# Designing a nanobody against a periplasmic heavy metal sensor

The target is a periplasmic heavy metal sensor from Chitinophagaceae, possibly a single domain of it.

Target sequence: MGFFQKLLGGNKGGGKMADLLQTLITDLNLDQNQVAKLKEAFQSFKQQRQSIKSTGGDRSQIQQARAQMTQQMMGFLNDQQKQIFAANAAKYDGILHQE

Starting nanobody, numbered sequentially along the chain: QVQLQESGGGLVQAGGSLRLSCAASGNTKIILAMGWYRQAPGKEREFVAGILSRYTSYADSVKGRFTISRDNAKNTVYLQMNSLKPEDTAVYYCAARASRSHKYYWGQGTQVTVSS

Predicted starting complex, target first:
């Protein structure tokens, strides 16, 4: 297990979700509480995505799950963080689509 | 290239304190995160603490006793180790991860010995 996966918490695993988490922490300068809430949002998205895949769901359902994760994030980001997130949304979507 | 230099290790009695420093040099603007690992004789290297931006994380065995901090102006990370126990005896390694290459950089290690 790599250094940054341990830094970000072991239950998120490696790969693209860890890369996105690291990128958001850095871009948005998240505090400890915001990182905890972000991890919860990622866990919910991961569970929804696995359920959608196991039932043969389509990309529309995955996009809805991503929208729910983004909405959860808006609940704990401040106004400046929301603006930075919106300005970089294509970058964040690109990290997730590579799965 | 990035070089990491640890300092502050030594011999200390149980219950005592030490502060480790790790100074980064070279192309330091590619460094994203820094942290500490440790390795005791006959054991695998294990994560101790890390810092990314203002987010910190600790191994369960050191929570509440160790504190990581970072001085970005000096490209230096610190590990304040309080309430030291003999089981904290190990070589402590500074680690850094580059933002774009996903490469890891390691220091040479510094010995910490905690006597009972």
């Amino acid at each position: 297990m790599g250094f940054f996966q341990k830094l970000l918490g072991g239950n998120k695993g490696g790969g693209k979700m860890a890369d996105l988490l690291q990128t958001l922490i850095t871009d948005l300068n998240l505090d400890q509480n915001q990182v905890a809430k972000l991890k919860e949002a990622f866990q919910s998205f991961k569970q929804q995505r696995q359920s959608i895949k196991s039932t043969g769901g389509d990309r529309s359902q995955i996009q809805q799950a991503r929208a729910q994760m983004t909405q959860q994030m808006m609940g704990f980001l401040n106004d400046q963080q929301k603006q930075i997130f919106a300005a970089n949304a294509a970058k964040y979507d690109g990290i997730l689509h590579q799965e | 290239q990035v070089q990491l230099q640890e300092s502050g290790g030594g011999l200390v009695q149980a219950g005592g304190s030490l502060r480790l420093s790790c100074a980064a040099s070279g192309n330091t603007k590619i460094i994203l995160a820094m942290g500490w690992y440790r390795q005791a004789p006959g054991k695998e290297r294990e994560f101790v603490a890390g810092i990314l931006s203002r987010y910190t994380s600790y191994a369960d065995s050191v929570k509440g006793r160790f504190t990581i901090s970072r001085d970005n102006a000096k490209n230096t990370v610190y590990l304040q180790m309080n309430s030291l126990k003999p089981e904290d005896t190990a070589v402590y390694y500074c680690a850094a991860r580059a933002s774009r290459s996903h490469k890891y950089y390691w220091g040479q290690g510094t010995q910490v010995t905690v006597s009972s």

All structures and binding effects described here come from computation, not measurement.

## Design 1

Q: Is the binder mutation Y55V predicted to help or harm binding?

A: It harms predicted binding. In CDR2, Y55 rests against target L7, L8, Q32 and V35 and hydrogen-bonds to K39. With valine, the nanobody cannot be placed reliably. A short, branched side chain probably cannot span the surface that the ring covers. The starting design remains the current lead.

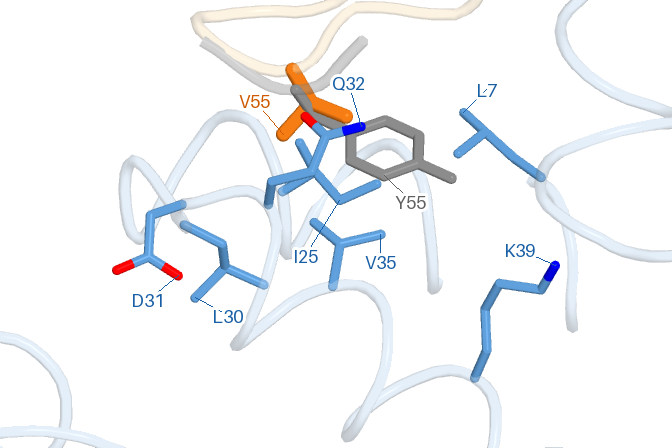
Y55V near target L7, Q32, V35 and K39, with the old side chain gray, the new one orange and target residues blue. Only one of the repeated predictions is pictured each time, with dashes for its possible hydrogen bonds; the text counts only contacts that most of the models share.

## Design 2

Q: Does L32G+H102R weaken or strengthen modelled binding?

A: It strengthens it. In CDR3, H102 only grazes target D19, whereas R102 forms a salt bridge with it. In CDR1, glycine gives up L32's packing against target Q22 and T26. Pairing a long, positive side chain with an aspartate is a plausible gain, but neither mutation is tested alone. Both enter the current lead.

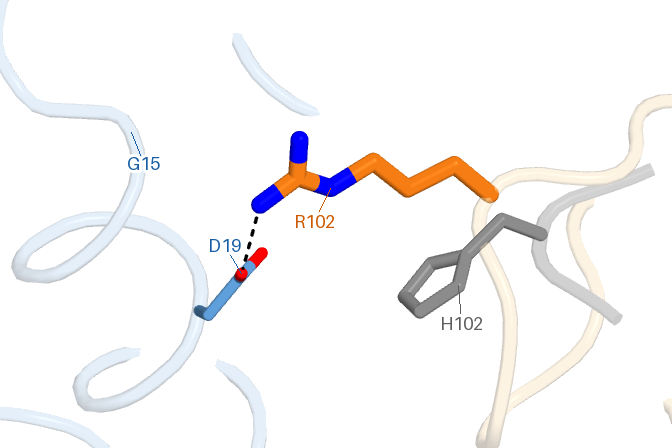
H102R beside target G15 and D19.

## Design 3

Q: Does Y55F+Y104E leave predicted binding intact?

A: Yes, essentially untouched. F55 keeps contact with target Q32 and V35, trades L8 and I25 for L7, and loses the hydrogen bond to K39. In CDR3, E104 replaces packing on target F3 with a hydrogen bond to its backbone. Given the valine result, the ring at 55 seems more important than its hydroxyl. Neither mutation is kept.

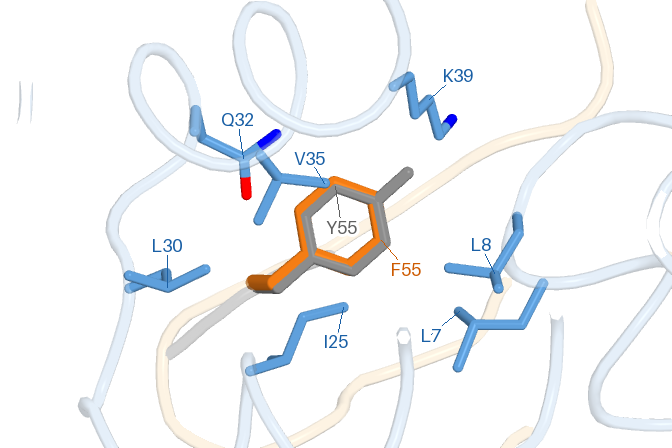
Y55F among target L7, L8, I25, Q32, V35 and K39.

## Design 4

Q: What does S53R do to the binder's predicted affinity?

A: It raises it. S53, in CDR2, only brushes target I25, T26 and N29. Arginine lies against T26 and N29 and hydrogen-bonds to the T26 backbone, while binder F47 gains contact with target F4. The longer side chain apparently reaches a helix end that serine leaves unused. S53R joins the current lead.

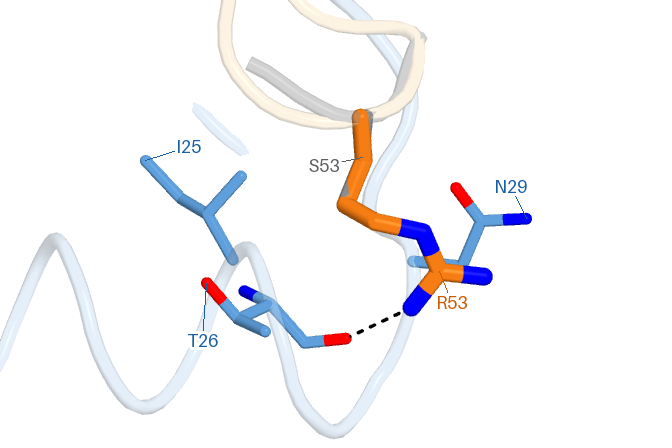
S53R near target I25, T26 and N29.

## Design 5

Q: In the model, does R54S+A95V help or harm binding?

A: It harms it. R54, in CDR2, lies along the target loop of N29, L30 and D31 and hydrogen-bonds to the N29 backbone. Serine still bonds to N29 but loses the broader packing. In CDR3, V95 meets target F3, where alanine merely grazed L8, and binder F47 loses target F4. Reduced loop coverage may be the cost, though valine could also contribute. Both are dropped.

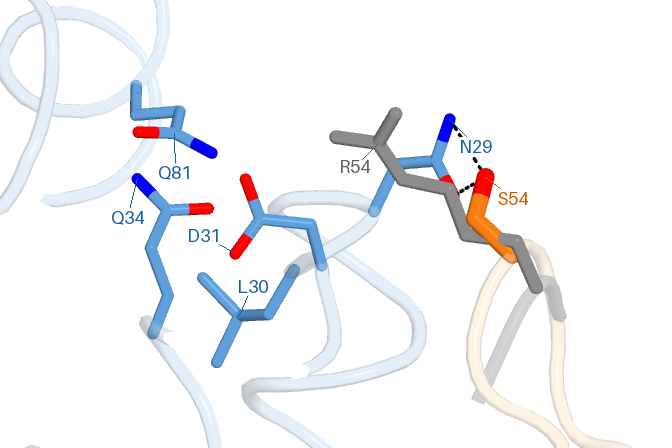
R54S beside target N29, L30 and D31.

## Design 6

Q: Is Y104E alone expected to weaken or strengthen binding?

A: Neither; predicted binding is steady. In the current lead, Y104 contacts target L8, G10 and N11. The pose shifts with glutamate, which sits against G2 and F3 and hydrogen-bonds to the F3 backbone. Binder Y37 and A95 gain target F3, and F47 swaps target F4 for L7. The exchanges appear to balance, and the mutation is not kept.

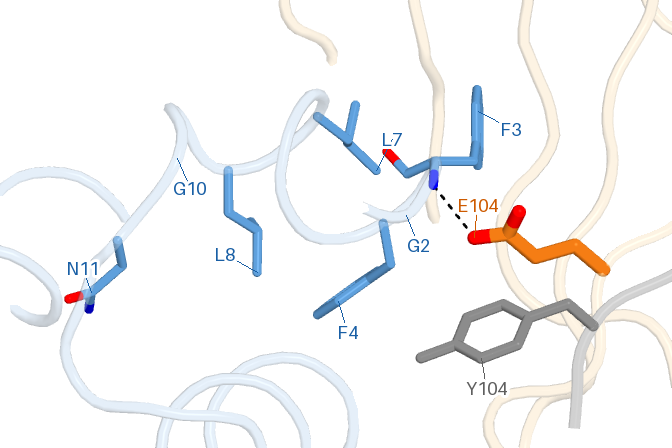
Y104E with target G2, F3, L8, G10 and N11.

## Design 7

Q: Does computed binding stay intact with A96L+R97G?

A: No, the pair impairs it. In CDR3, R97 packs against target L7 and forms a salt bridge with D19; glycine does neither and just skims F3. L96 finds no stable contact, where alanine lightly touched target L8. The pose shifts, and binder S99 loses its backbone bond to target Q22. Removing the arginine is a likely cause, though it is not isolated. The current lead stays.

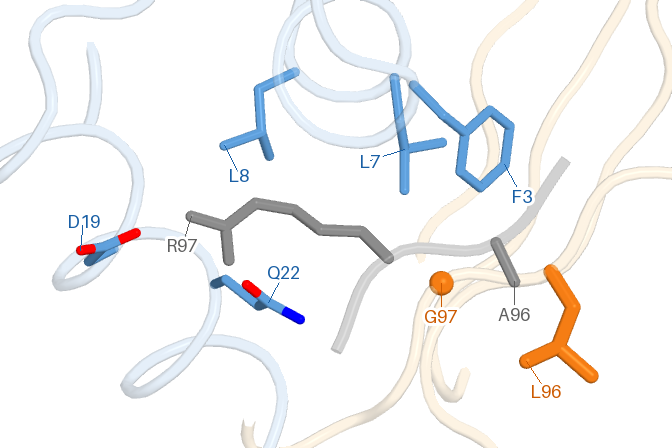
A96L+R97G near target F3, L7, L8, D19 and Q22.

## Design 8

Q: How does A98S affect predicted affinity?

A: Affinity holds steady in the prediction. This CDR3 position hydrogen-bonds to target Q22 through its backbone, which alanine and serine do equally well. Binder Y37 and R97 gain bonds to the target backbone at L8 and L7, respectively, while binder S99 loses its bond to Q22. With no net gain, A98 stays.

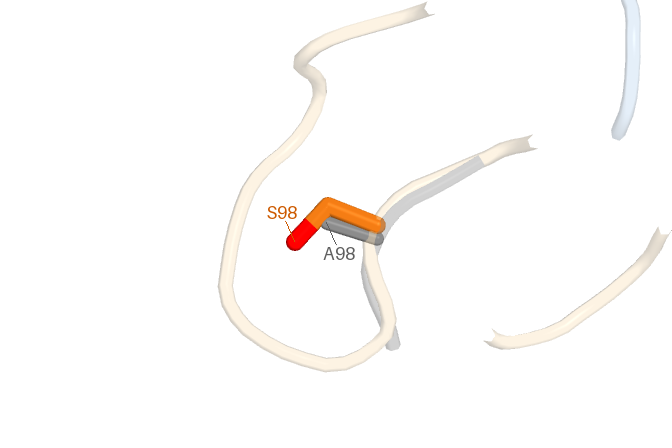
A98S, with no target residue close enough to be drawn.

## Design 9

Q: Does R102Y help or harm predicted binding?

A: It harms it greatly. R102 forms a salt bridge with target D19, lies against G15 and hydrogen-bonds to the G15 backbone. Tyrosine yields no dependable pose. A neutral ring cannot pair charges with aspartate, which suggests that this site needs arginine's charge and flexible reach. R102 is retained.

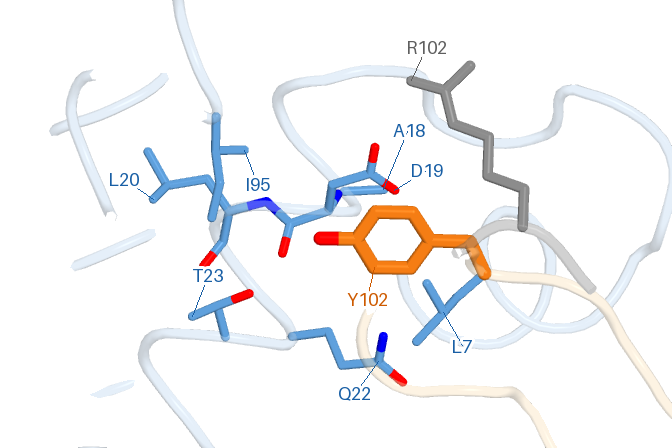
R102Y laid onto the earlier design's pose, near target D19, Q22 and T23.

## Design 10

Q: Does G32N+G50Q weaken or strengthen binding in the model?

A: It weakens it sharply. Binder G32 only just meets target Q22, and G50, in CDR2, only just meets target F4. After both mutations, no convincing complex is predicted. Glycines can leave room for a partner, so the added side chains may crowd the interface, though the blame cannot be divided. Both glycines stay.

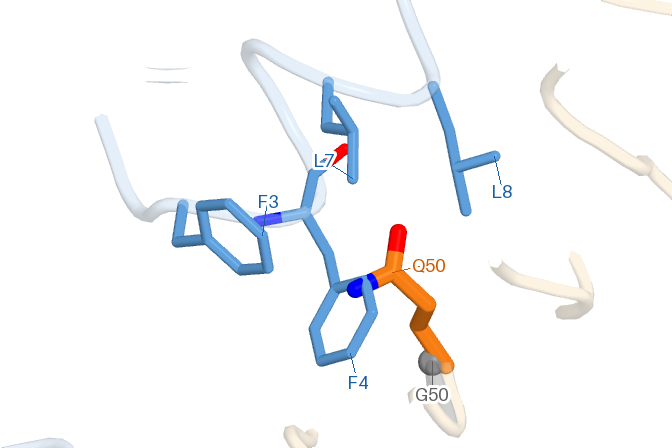
G50Q laid onto the earlier design's pose, near target F3, F4, L7 and L8.

## Design 11

Q: Is binding predicted to remain intact with R54E+R97L?

A: No, it is badly impaired in the prediction, and the pose becomes uncertain. R54 had covered the target's N29–D31 loop, and R97 had contacted target L7 and D19. Glutamate could be repelled by D31, and leucine cannot form a salt bridge with D19. Either or both may be responsible, and neither is carried forward.

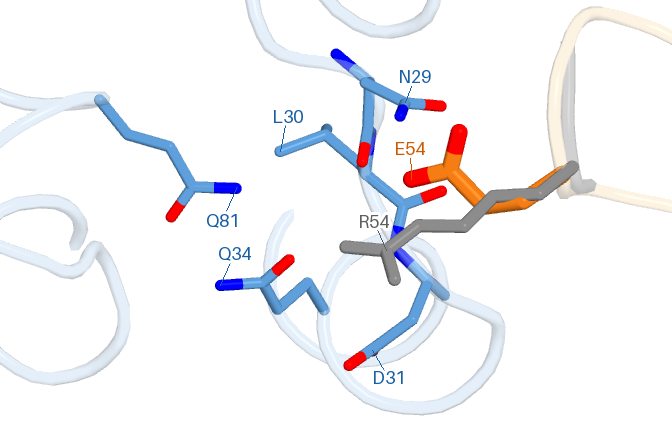
R54E laid onto the earlier design's pose, beside target N29, L30 and D31.

## Design 12

Q: What does Y104N do to modelled affinity?

A: It raises it. Tyrosine's packing on target L8, G10 and N11 gives way to hydrogen bonds with the L7 and L8 backbone. Binder R97 also bonds to that L7 backbone, framework W106 meets target G9, and binder L52 meets target F3. Since glutamate brought no gain here, polarity alone seems insufficient; a short, neutral amide may fit this helix end better. Y104N joins the current lead.

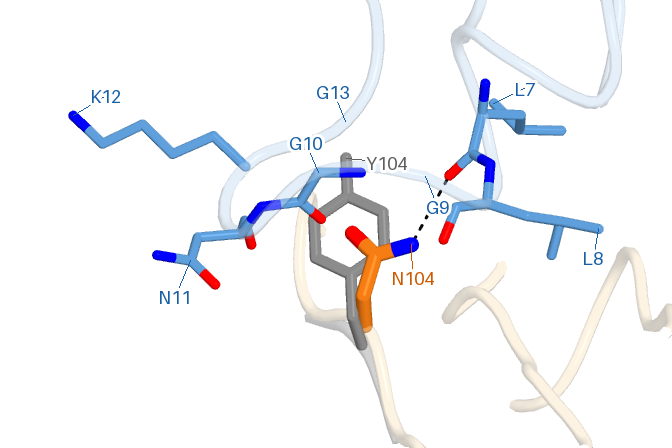
Y104N along target L7, L8, G9, G10 and N11.

## Design 13

Q: Is A33L+S99T expected to help or harm binding?

A: The expected effect is harmful. In CDR1, A33 touches target F4 and bonds to Q22 through its backbone. Leucine contacts F4, L7, L8 and Q22 but loses that bond. Position 99, in CDR3, stays peripheral. Binder R97 loses its salt bridge to target D19, and binder L52 and Y55 lose target F3. The extra bulk may displace more useful contacts, though threonine's share is unknown. Both are dropped.

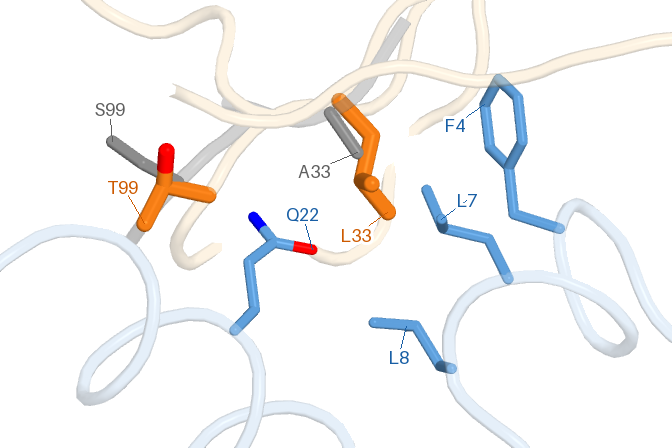
A33L+S99T near target F4, L7, L8 and Q22.

## Design 14

Q: Does R53P weaken or strengthen predicted binding?

A: It weakens it severely. The packing on target T26 and N29 and the bond to the T26 backbone disappear. Proline barely reaches N29, and the nanobody adopts a different pose. Proline has no hydrogen-bond donor, and its rigid ring may also distort CDR2. R53 stays.

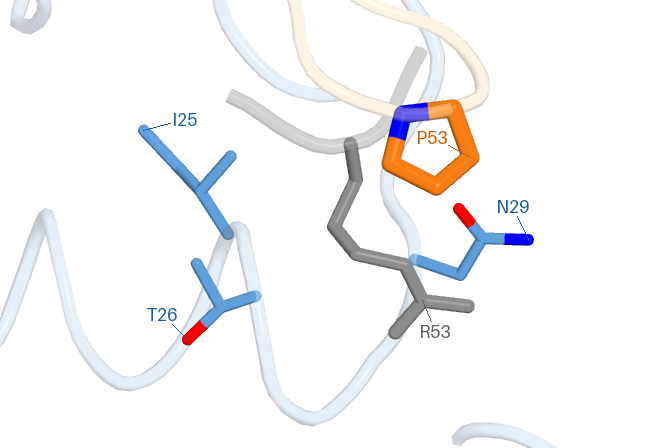
R53P near target I25, T26 and N29.

## Design 15

Q: Does G35D leave modelled binding intact?

A: No, it impairs it heavily. G35, at the end of CDR1, makes faint contact with target L8, and aspartate leaves the nanobody without a trustworthy placement. A bulkier, charged group probably fits poorly against this hydrophobic surface. The current lead is unchanged.

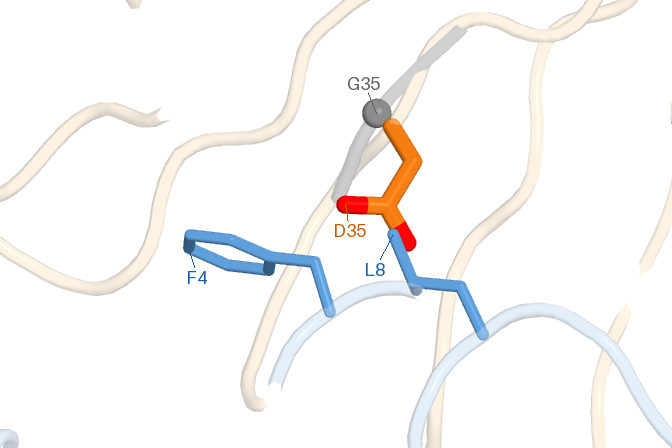
G35D laid onto the earlier design's pose, near target F4 and L8.

## Design 16

Q: What does G50S do to the binder's computed affinity?

A: It lowers it. Serine, like glycine, only skims target F4, and it also brushes L7, but the pose shifts. Binder R97 gains target F4, while the framework loses Y37's contacts with target L8 and G9 and F47's with F4. As with the glutamine variant, there appears to be little room at position 50. G50 stays.

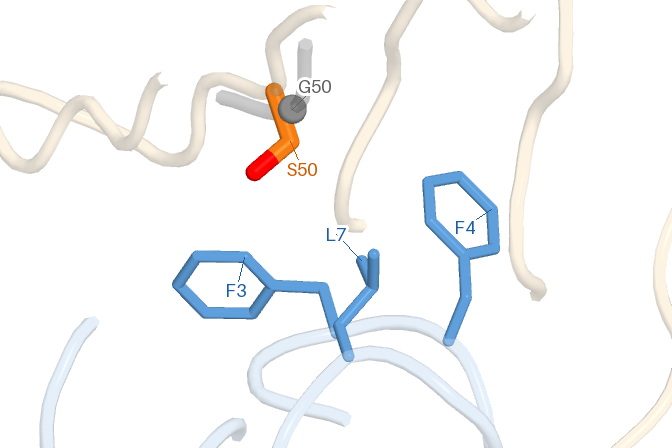
G50S near target F3, F4 and L7.

## What this target wants from a binder

The best design overall is design 12, which carries L32G+S53R+H102R+Y104N. It is predicted to bind far better than the starting nanobody, with a confidently modelled interface.

Final sequence: QVQLQESGGGLVQAGGSLRLSCAASGNTKIIGAMGWYRQAPGKEREFVAGILRRYTSYADSVKGRFTISRDNAKNTVYLQMNSLKPEDTAVYYCAARASRSRKNYWGQGTQVTVSS

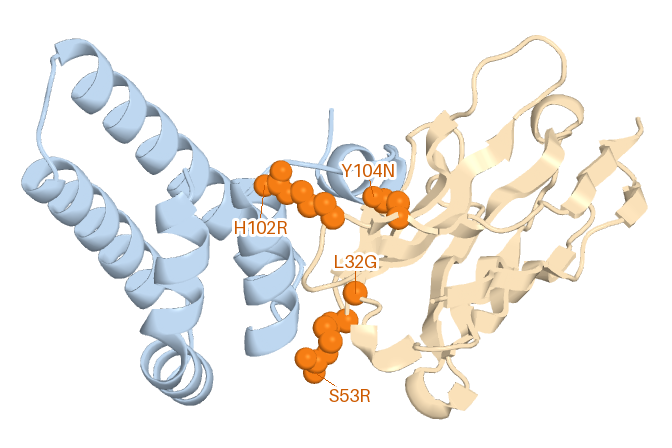
The whole final complex, with the target pale blue, the binder pale orange and side chains that differ from the start shown as orange spheres.

The predictions favor arginines at binder positions 97 and 102, both paired with target D19; the evidence is most direct for 102. In CDR2, they favor the long R53 against target T26 and N29, R54 along the N29–D31 loop, and an aromatic ring at 55 against Q32 and V35. At 104, they favor asparagine, which bonds to the target's L7 and L8 backbone.

The target's hydrophobic F3, F4, L7 and L8 are covered largely by binder Y37, F47, L52 and Y55. Nearby, the predictions favor leaving space, with glycine at binder positions 35 and 50 and, less certainly, alanine at 33. They argue against adding bulk or charge there, placing proline at 53, reducing Y55 to valine, or giving up the arginines that face D19 and the N29–D31 loop.